The target is an HPt domain-containing protein from Novosphingobium lindaniclasticum, possibly just one domain of it. Its site is a mostly helical surface, with a short stretch of loop, where hydrophobic side chains lie beside arginines and a histidine.

Target sequence: MVTEARDPFAAVRARFVDRLIDDRATLAKEDALSNDAAKVTAHRLAGLAGTLGYTEVSLAAKALEALLMDKGSVTPEAGEARDLLLEQIDLLLSQ

The binder is a nanobody, numbered sequentially along its chain rather than by an antibody scheme.

Starting sequence: DVQLQASGGGSVQAGGSLRLSCVASQNITDKNLMGWYRQVPGSQRERVALIYDGETGYAGSVEGRFTISRDNAKNSIYLQMNNLKPEDSAVYYCRALIGSVYWGQGTQVTVSS

Predicted starting complex, target first:
Amino acid sequence: MVTEARDPFAAVRARFVDRLIDDRATLAKEDALSNDAAKVTAHRLAGLAGTLGYTEVSLAAKALEALLMDKGSVTPEAGEARDLLLEQIDLLLSQ
Amino acid sequence: DVQLQASGGGSVQAGGSLRLSCVASQNITDKNLMGWYRQVPGSQRERVALIYDGETGYAGSVEGRFTISRDNAKNSIYLQMNNLKPEDSAVYYCRALIGSVYWGQGTQVTVSS
């Protein structure tokens, strides 16, 4: 078990995790990929998660963002990337 | 496109104080994760302090001596550095997550014995 004395950025990380629940809800909506909400959320998550050391969430968010930017429209690949991101978020939240 | 302008560096004797400022070219809010990093030539850039949504964090080497703060009305964050030590000498960079990640150009801090 890690004490707060060993993680000097724990409060900032905890605040990020608190907000992650809302981001998950946004990404999980049936029409998320057909509007800007998923793109904006993926972009923000890639930066925040990467900064705070949640590498798998960050990489999954970057992959989704890239697919939404490159294709210009919803594709099966973007759907798969969104599902992977949701999976990584769920793993993080279960800790 | 966001630009970050860091300032406030300089030379100071050990035990002294400096206050760094970083001004963003866009409006910032508490939801924008921002921070200060420092780098000595030949080493990796290290995280010094973060501020996000009312919470702060500090590297162990500076805790109790440095204070990060935010003034959203001035689009700025600050780093108050007290009881400076020679090992605090570095180029200090501000970093902001405002949609994307942005870095300031850096400001040199030199602490002499």

All structures and outcomes here are computed, not measured, and may be mistaken. Each candidate is built on and compared with the template, the best design so far.

Swapping in D53N and L97V together would impair recognition of the target. True?

Result: True, predicted recognition is greatly impaired. In the template, CDR2's Asp53 forms a salt bridge with target Arg15, and CDR3's Leu97 rests on target Gly47 and Leu48. The candidate has no reliable pose, so either the lost charge or the shorter side chain could be responsible.

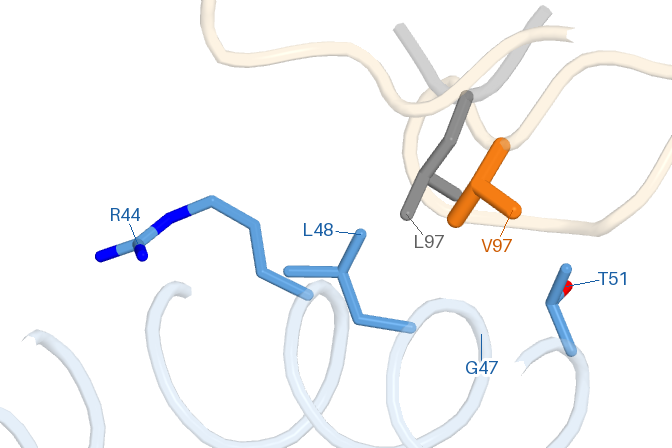
L97V near target Gly47 and Leu48, with the old side chain gray, the new one orange and target residues blue. Dashes in these pictures mark polar contacts in a single prediction; only those that persist from model to model count as bonds in the text.

What do G57R and S100T do to binding strength?

Result: Predicted strength falls sharply. CDR2's Gly57 grazes target Pro8, Phe9 and Val12, while CDR3's Ser100 hydrogen-bonds to target His43. The candidate cannot be placed confidently. Arginine may crowd a spot that suits glycine, but neither swap is tested alone.

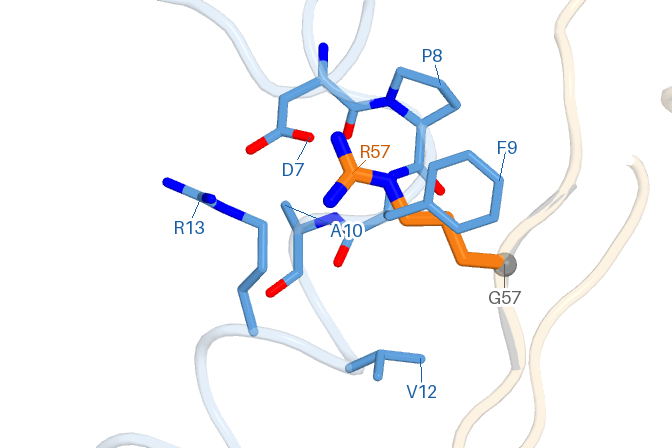
G57R near target Pro8, Phe9 and Val12, with the candidate laid onto the earlier design's pose.

Is the candidate with R95K and S100R a stronger binder than the template, or a weaker one?

Result: Neither; it is predicted to bind about equally. In CDR3, Lys95 keeps Arg95's hydrogen bond to target Thr51 but not its packing. Arg100 keeps the backbone bond to target His43 and trades serine's side-chain bond for packing. Framework Arg47 also stops packing on Thr51. The template stays.

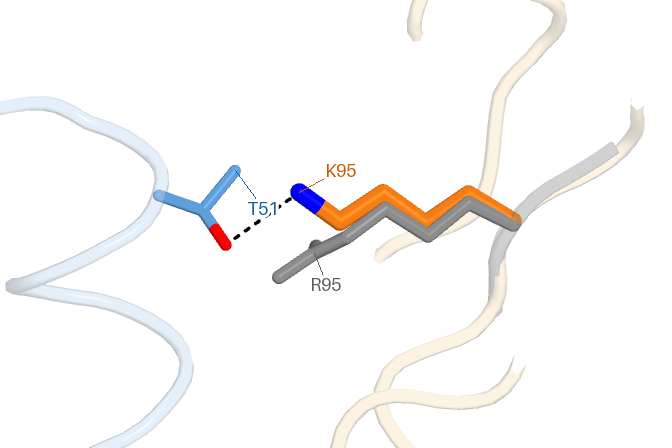
R95K beside target Thr51.

A59M would impair recognition. True?

Result: Not true; predicted recognition improves greatly, and this becomes the template. CDR2's Ala59 only brushes target Phe9, and methionine brushes Pro8 too, which hardly explains the gain. Elsewhere, binder Asp53 gains a salt bridge to target Arg19, while Arg47 loses its packing on Thr51 and Ser100 its hydrogen bond to His43. A small shift in the pose may be what helps.

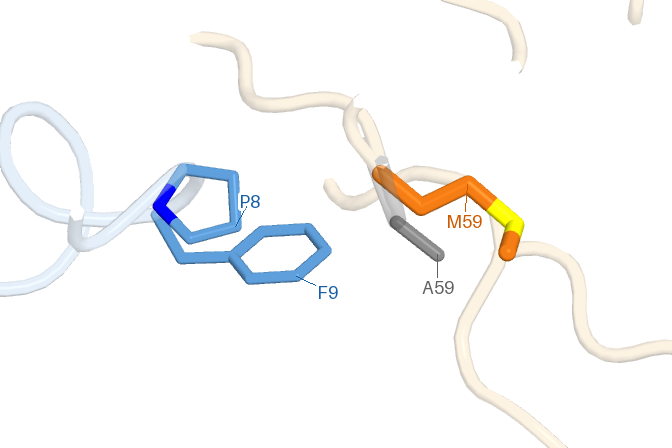
A59M beside target Pro8 and Phe9.

How does Y52S affect binding strength?

Result: Predicted strength drops steeply, leaving no trustworthy pose. CDR2's Tyr52 lies against target Val12, Arg15, Phe16, Arg19 and Leu48. Serine keeps a hydroxyl but has no ring, so it probably leaves this largely hydrophobic surface uncovered.

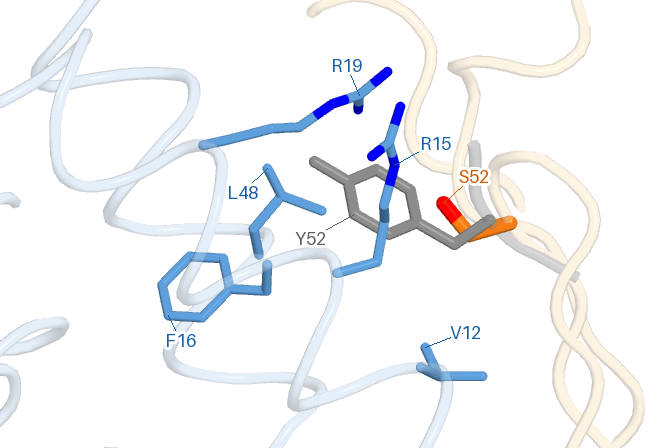
Y52S among target Val12, Arg15, Phe16, Arg19 and Leu48.

With K31R and L50P, is the binder stronger or weaker?

Result: Much weaker, by prediction, and without a dependable pose. CDR1's Lys31 sits against the similarly charged target Arg19, and arginine retains that charge. CDR2's Leu50 covers target Phe9 and Val12; proline could remove that cover and distort the strand, though the pair shares the outcome.

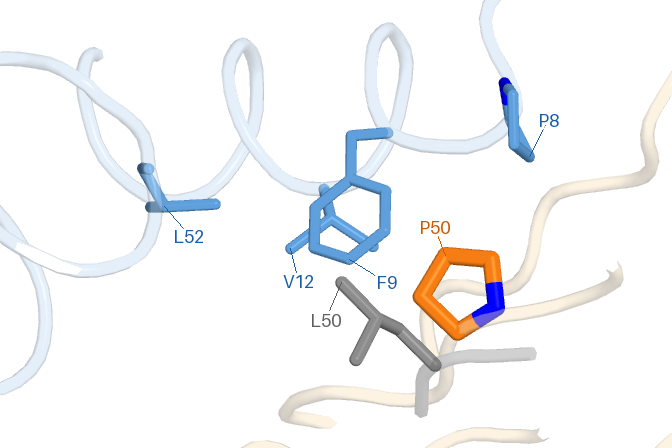
L50P near target Phe9, Val12 and Leu52.

D53S would impair recognition. True?

Result: True, predicted recognition suffers badly. Ser53 retains the packing and backbone hydrogen bond to target Arg15, but loses aspartate's salt bridges to Arg15 and Arg19. That points to the negative charge as what matters, consistent with the earlier candidate carrying D53N.

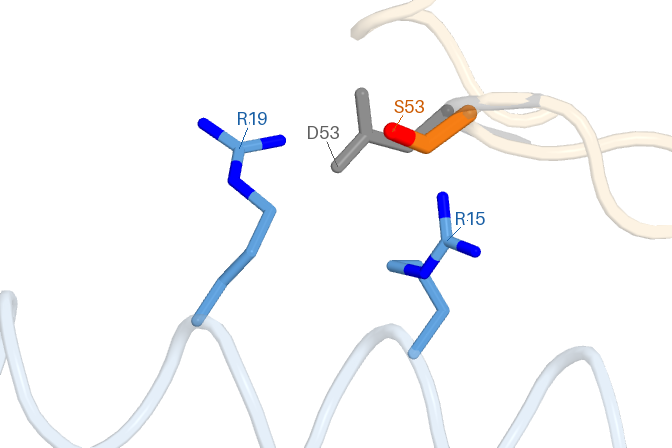
D53S beside target Arg15 and Arg19.

What is the impact of S100R alone on binding strength?

Result: Predicted strength decreases. In this template Ser100 makes only glancing contact with target His43, as does arginine, so the contacts leave the decline unexplained. Its earlier, neutral showing came with another swap and a different template.

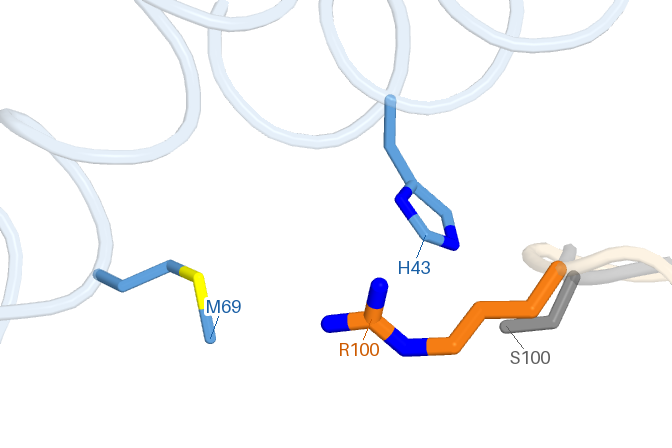
S100R near target His43 and Met69.

Does S100D make a stronger binder or a weaker one?

Result: A stronger one, as modelled, and it becomes the template. Aspartate turns serine's faint contact with target His43 into a hydrogen bond, while binder Lys31 stops packing on target Arg19. A carboxylate is a good acceptor for histidine, which may explain why it fares better than arginine.

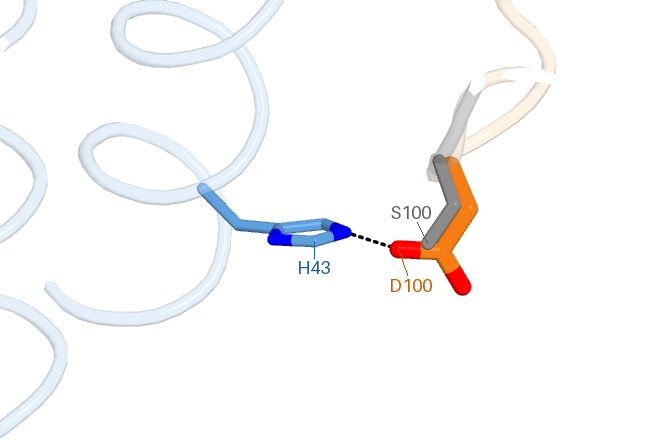
S100D beside target His43.

Y58K would impair recognition. True?

Result: True, computed recognition is far poorer. At this CDR2 position, tyrosine and lysine alike just skim target Pro8 and Phe9, so direct contacts offer little explanation. Binder Lys31 packs against target Arg19 again, and extra positive charge may be unwelcome near this arginine-rich site.

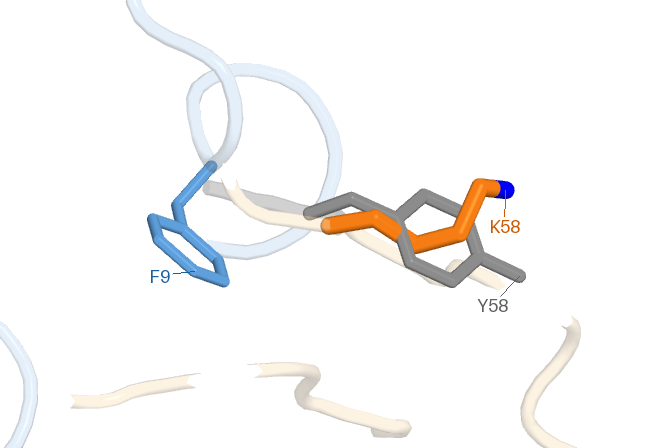
Y58K near target Phe9.

How does binding strength respond to L50N with Y52W?

Result: It is predicted to fall a long way, and no convincing pose emerges. Asparagine puts a polar group where Leu50 meets target Phe9 and Val12, and tryptophan enlarges the ring that meets Phe16 and Leu48. Either could spoil the fit.

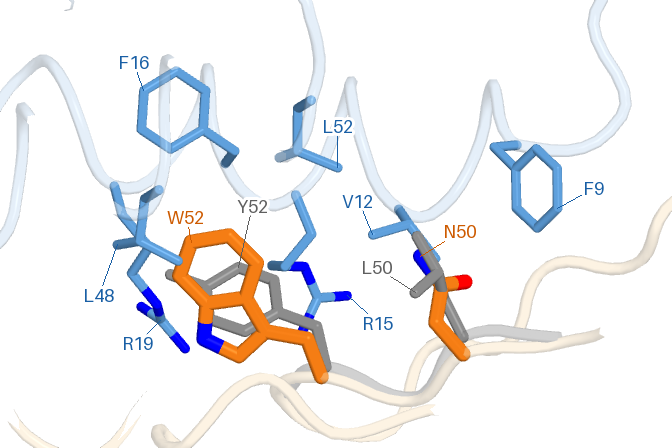
Y52W and L50N near target Phe9, Val12, Phe16 and Leu48, with the candidate laid onto the earlier design's pose.

Stronger or weaker with K31G and Y58I?

Result: Stronger in the prediction, and both swaps pass into the template. Gly31 makes no steady target contact, removing lysine's positive charge from beside target Arg19. Ile58 touches Pro8 and Phe9 as lightly as tyrosine does. Relief of repulsion is plausible, but neither swap can be credited separately.

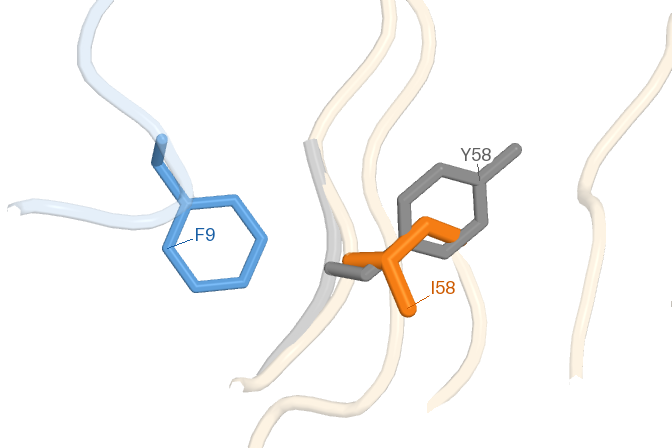
Y58I near target Phe9.

E55Y would impair recognition. True?

Result: Not true; predicted recognition holds about steady, and the template stays. In CDR2, Tyr55 keeps glutamate's packing on target Ala11, Val12 and Arg15 but gives up its salt bridge to Arg15. Either this charge matters less than Asp53's, or the ring compensates.

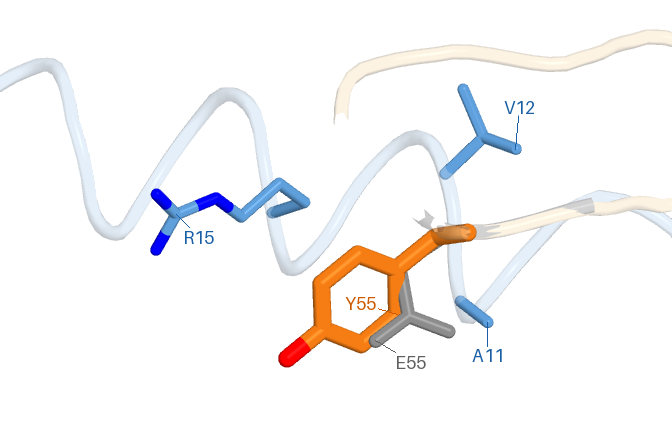
E55Y against target Ala11, Val12 and Arg15.

What does Y52F do to binding strength?

Result: Predicted strength is essentially unaffected, so tyrosine stays. Phenylalanine preserves the packing on target Val12, Arg15, Phe16 and Leu48, and also meets Arg19. The ring appears to do the work, with the hydroxyl dispensable.

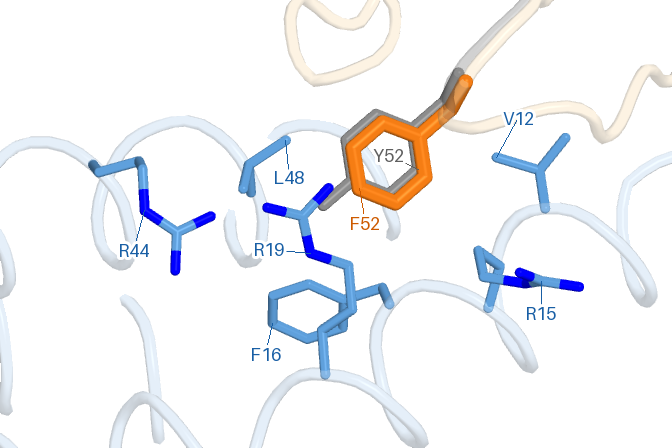
Y52F among target Val12, Arg15, Phe16, Arg19 and Leu48.

Is the L33F candidate stronger or weaker than the template?

Result: Far weaker, as computed. CDR1's Leu33 nestles against target Leu48, Thr51 and Leu52. Phenylalanine keeps those contacts and reaches Val12, yet binder Glu55 loses its salt bridge to Arg15. Since E55Y tolerates that loss, the likelier trouble is a ring too bulky for the space.

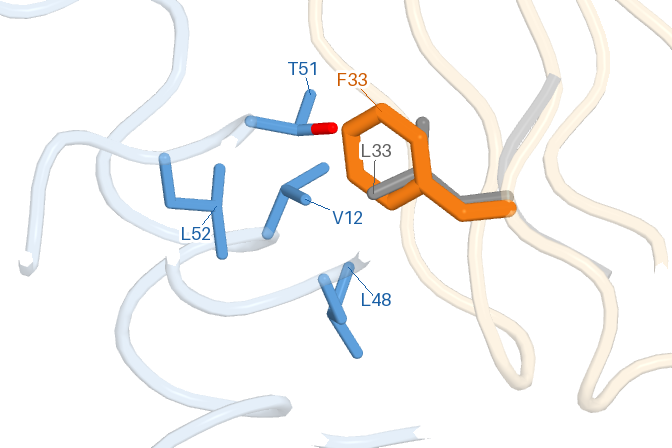
L33F against target Val12, Leu48, Thr51 and Leu52.

Y52E would impair recognition. True?

Result: True, modelled recognition is severely impaired. Glutamate gains a salt bridge to target Arg19 but gives up tyrosine's packing on Val12, Arg15, Phe16 and Leu48, and binder Glu55 loses its bridge to Arg15. Charge pairing apparently cannot replace the ring here.

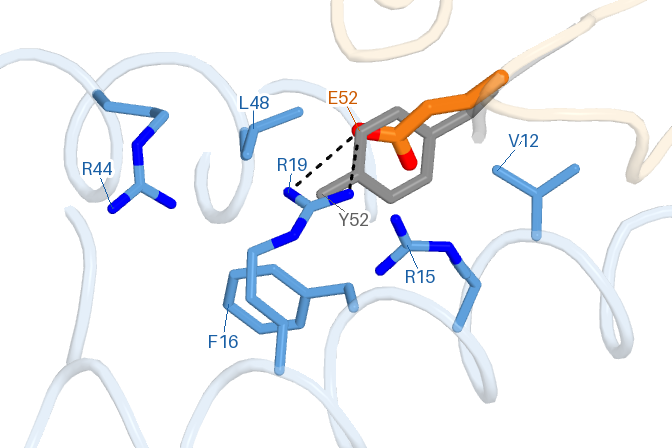
Y52E among target Val12, Arg15, Phe16, Arg19 and Leu48.

What is the effect of L97I and G99F on binding strength?

Result: Predicted strength declines. In CDR3, Ile97 still lies on target Gly47 and Leu48, and Phe99 keeps glycine's backbone hydrogen bond to His43. These unchanged contacts do not explain the decline, and either swap could cause it.

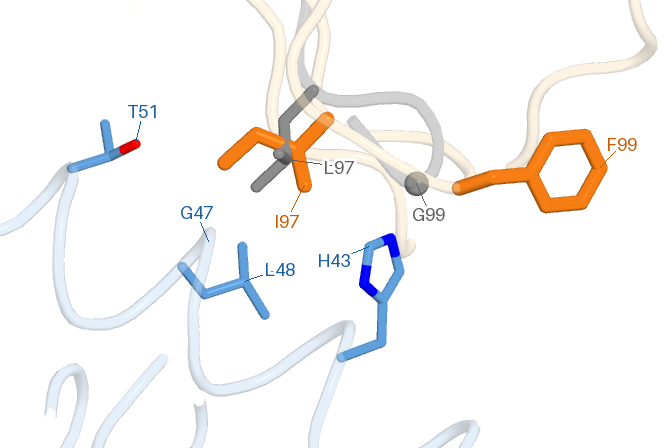
L97I and G99F near target His43, Gly47, Leu48 and Thr51.

The best design overall carries K31G, Y58I, A59M and S100D. It is predicted to bind far better than the starting design, with a confidently modelled interface.

Final sequence: DVQLQASGGGSVQAGGSLRLSCVASQNITDGNLMGWYRQVPGSQRERVALIYDGETGIMGSVEGRFTISRDNAKNSIYLQMNNLKPEDSAVYYCRALIGDVYWGQGTQVTVSS

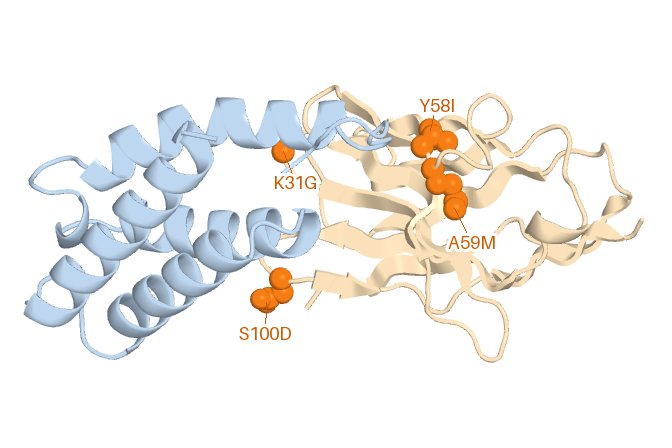
The final complex, with the target pale blue, the binder pale orange and side chains that differ from the start as orange spheres.

So what does this target want from a binder? The predictions favor a close-fitting hydrophobic center: tyrosine or phenylalanine at binder position 52 against target Val12, Phe16 and Leu48, and leucine at 33 against Leu48, Thr51 and Leu52. Binder Leu50 and Leu97 extend that center, though they are changed only in paired swaps. Around it, the predictions favor aspartate at 53 for target Arg15 and Arg19, aspartate at 100 near His43, and methionine at 59, with glycine at 31 and isoleucine at 58 supported as a pair. Binder Arg47 and Arg95 hydrogen-bond to target Thr51, Gly99 bonds through its backbone to His43, and position 55 accepts glutamate or tyrosine.

The same predictions argue against losing the ring at 52 or the charge at 53, enlarging 33 to phenylalanine, and placing lysine at 58 or, on its own, arginine at 100.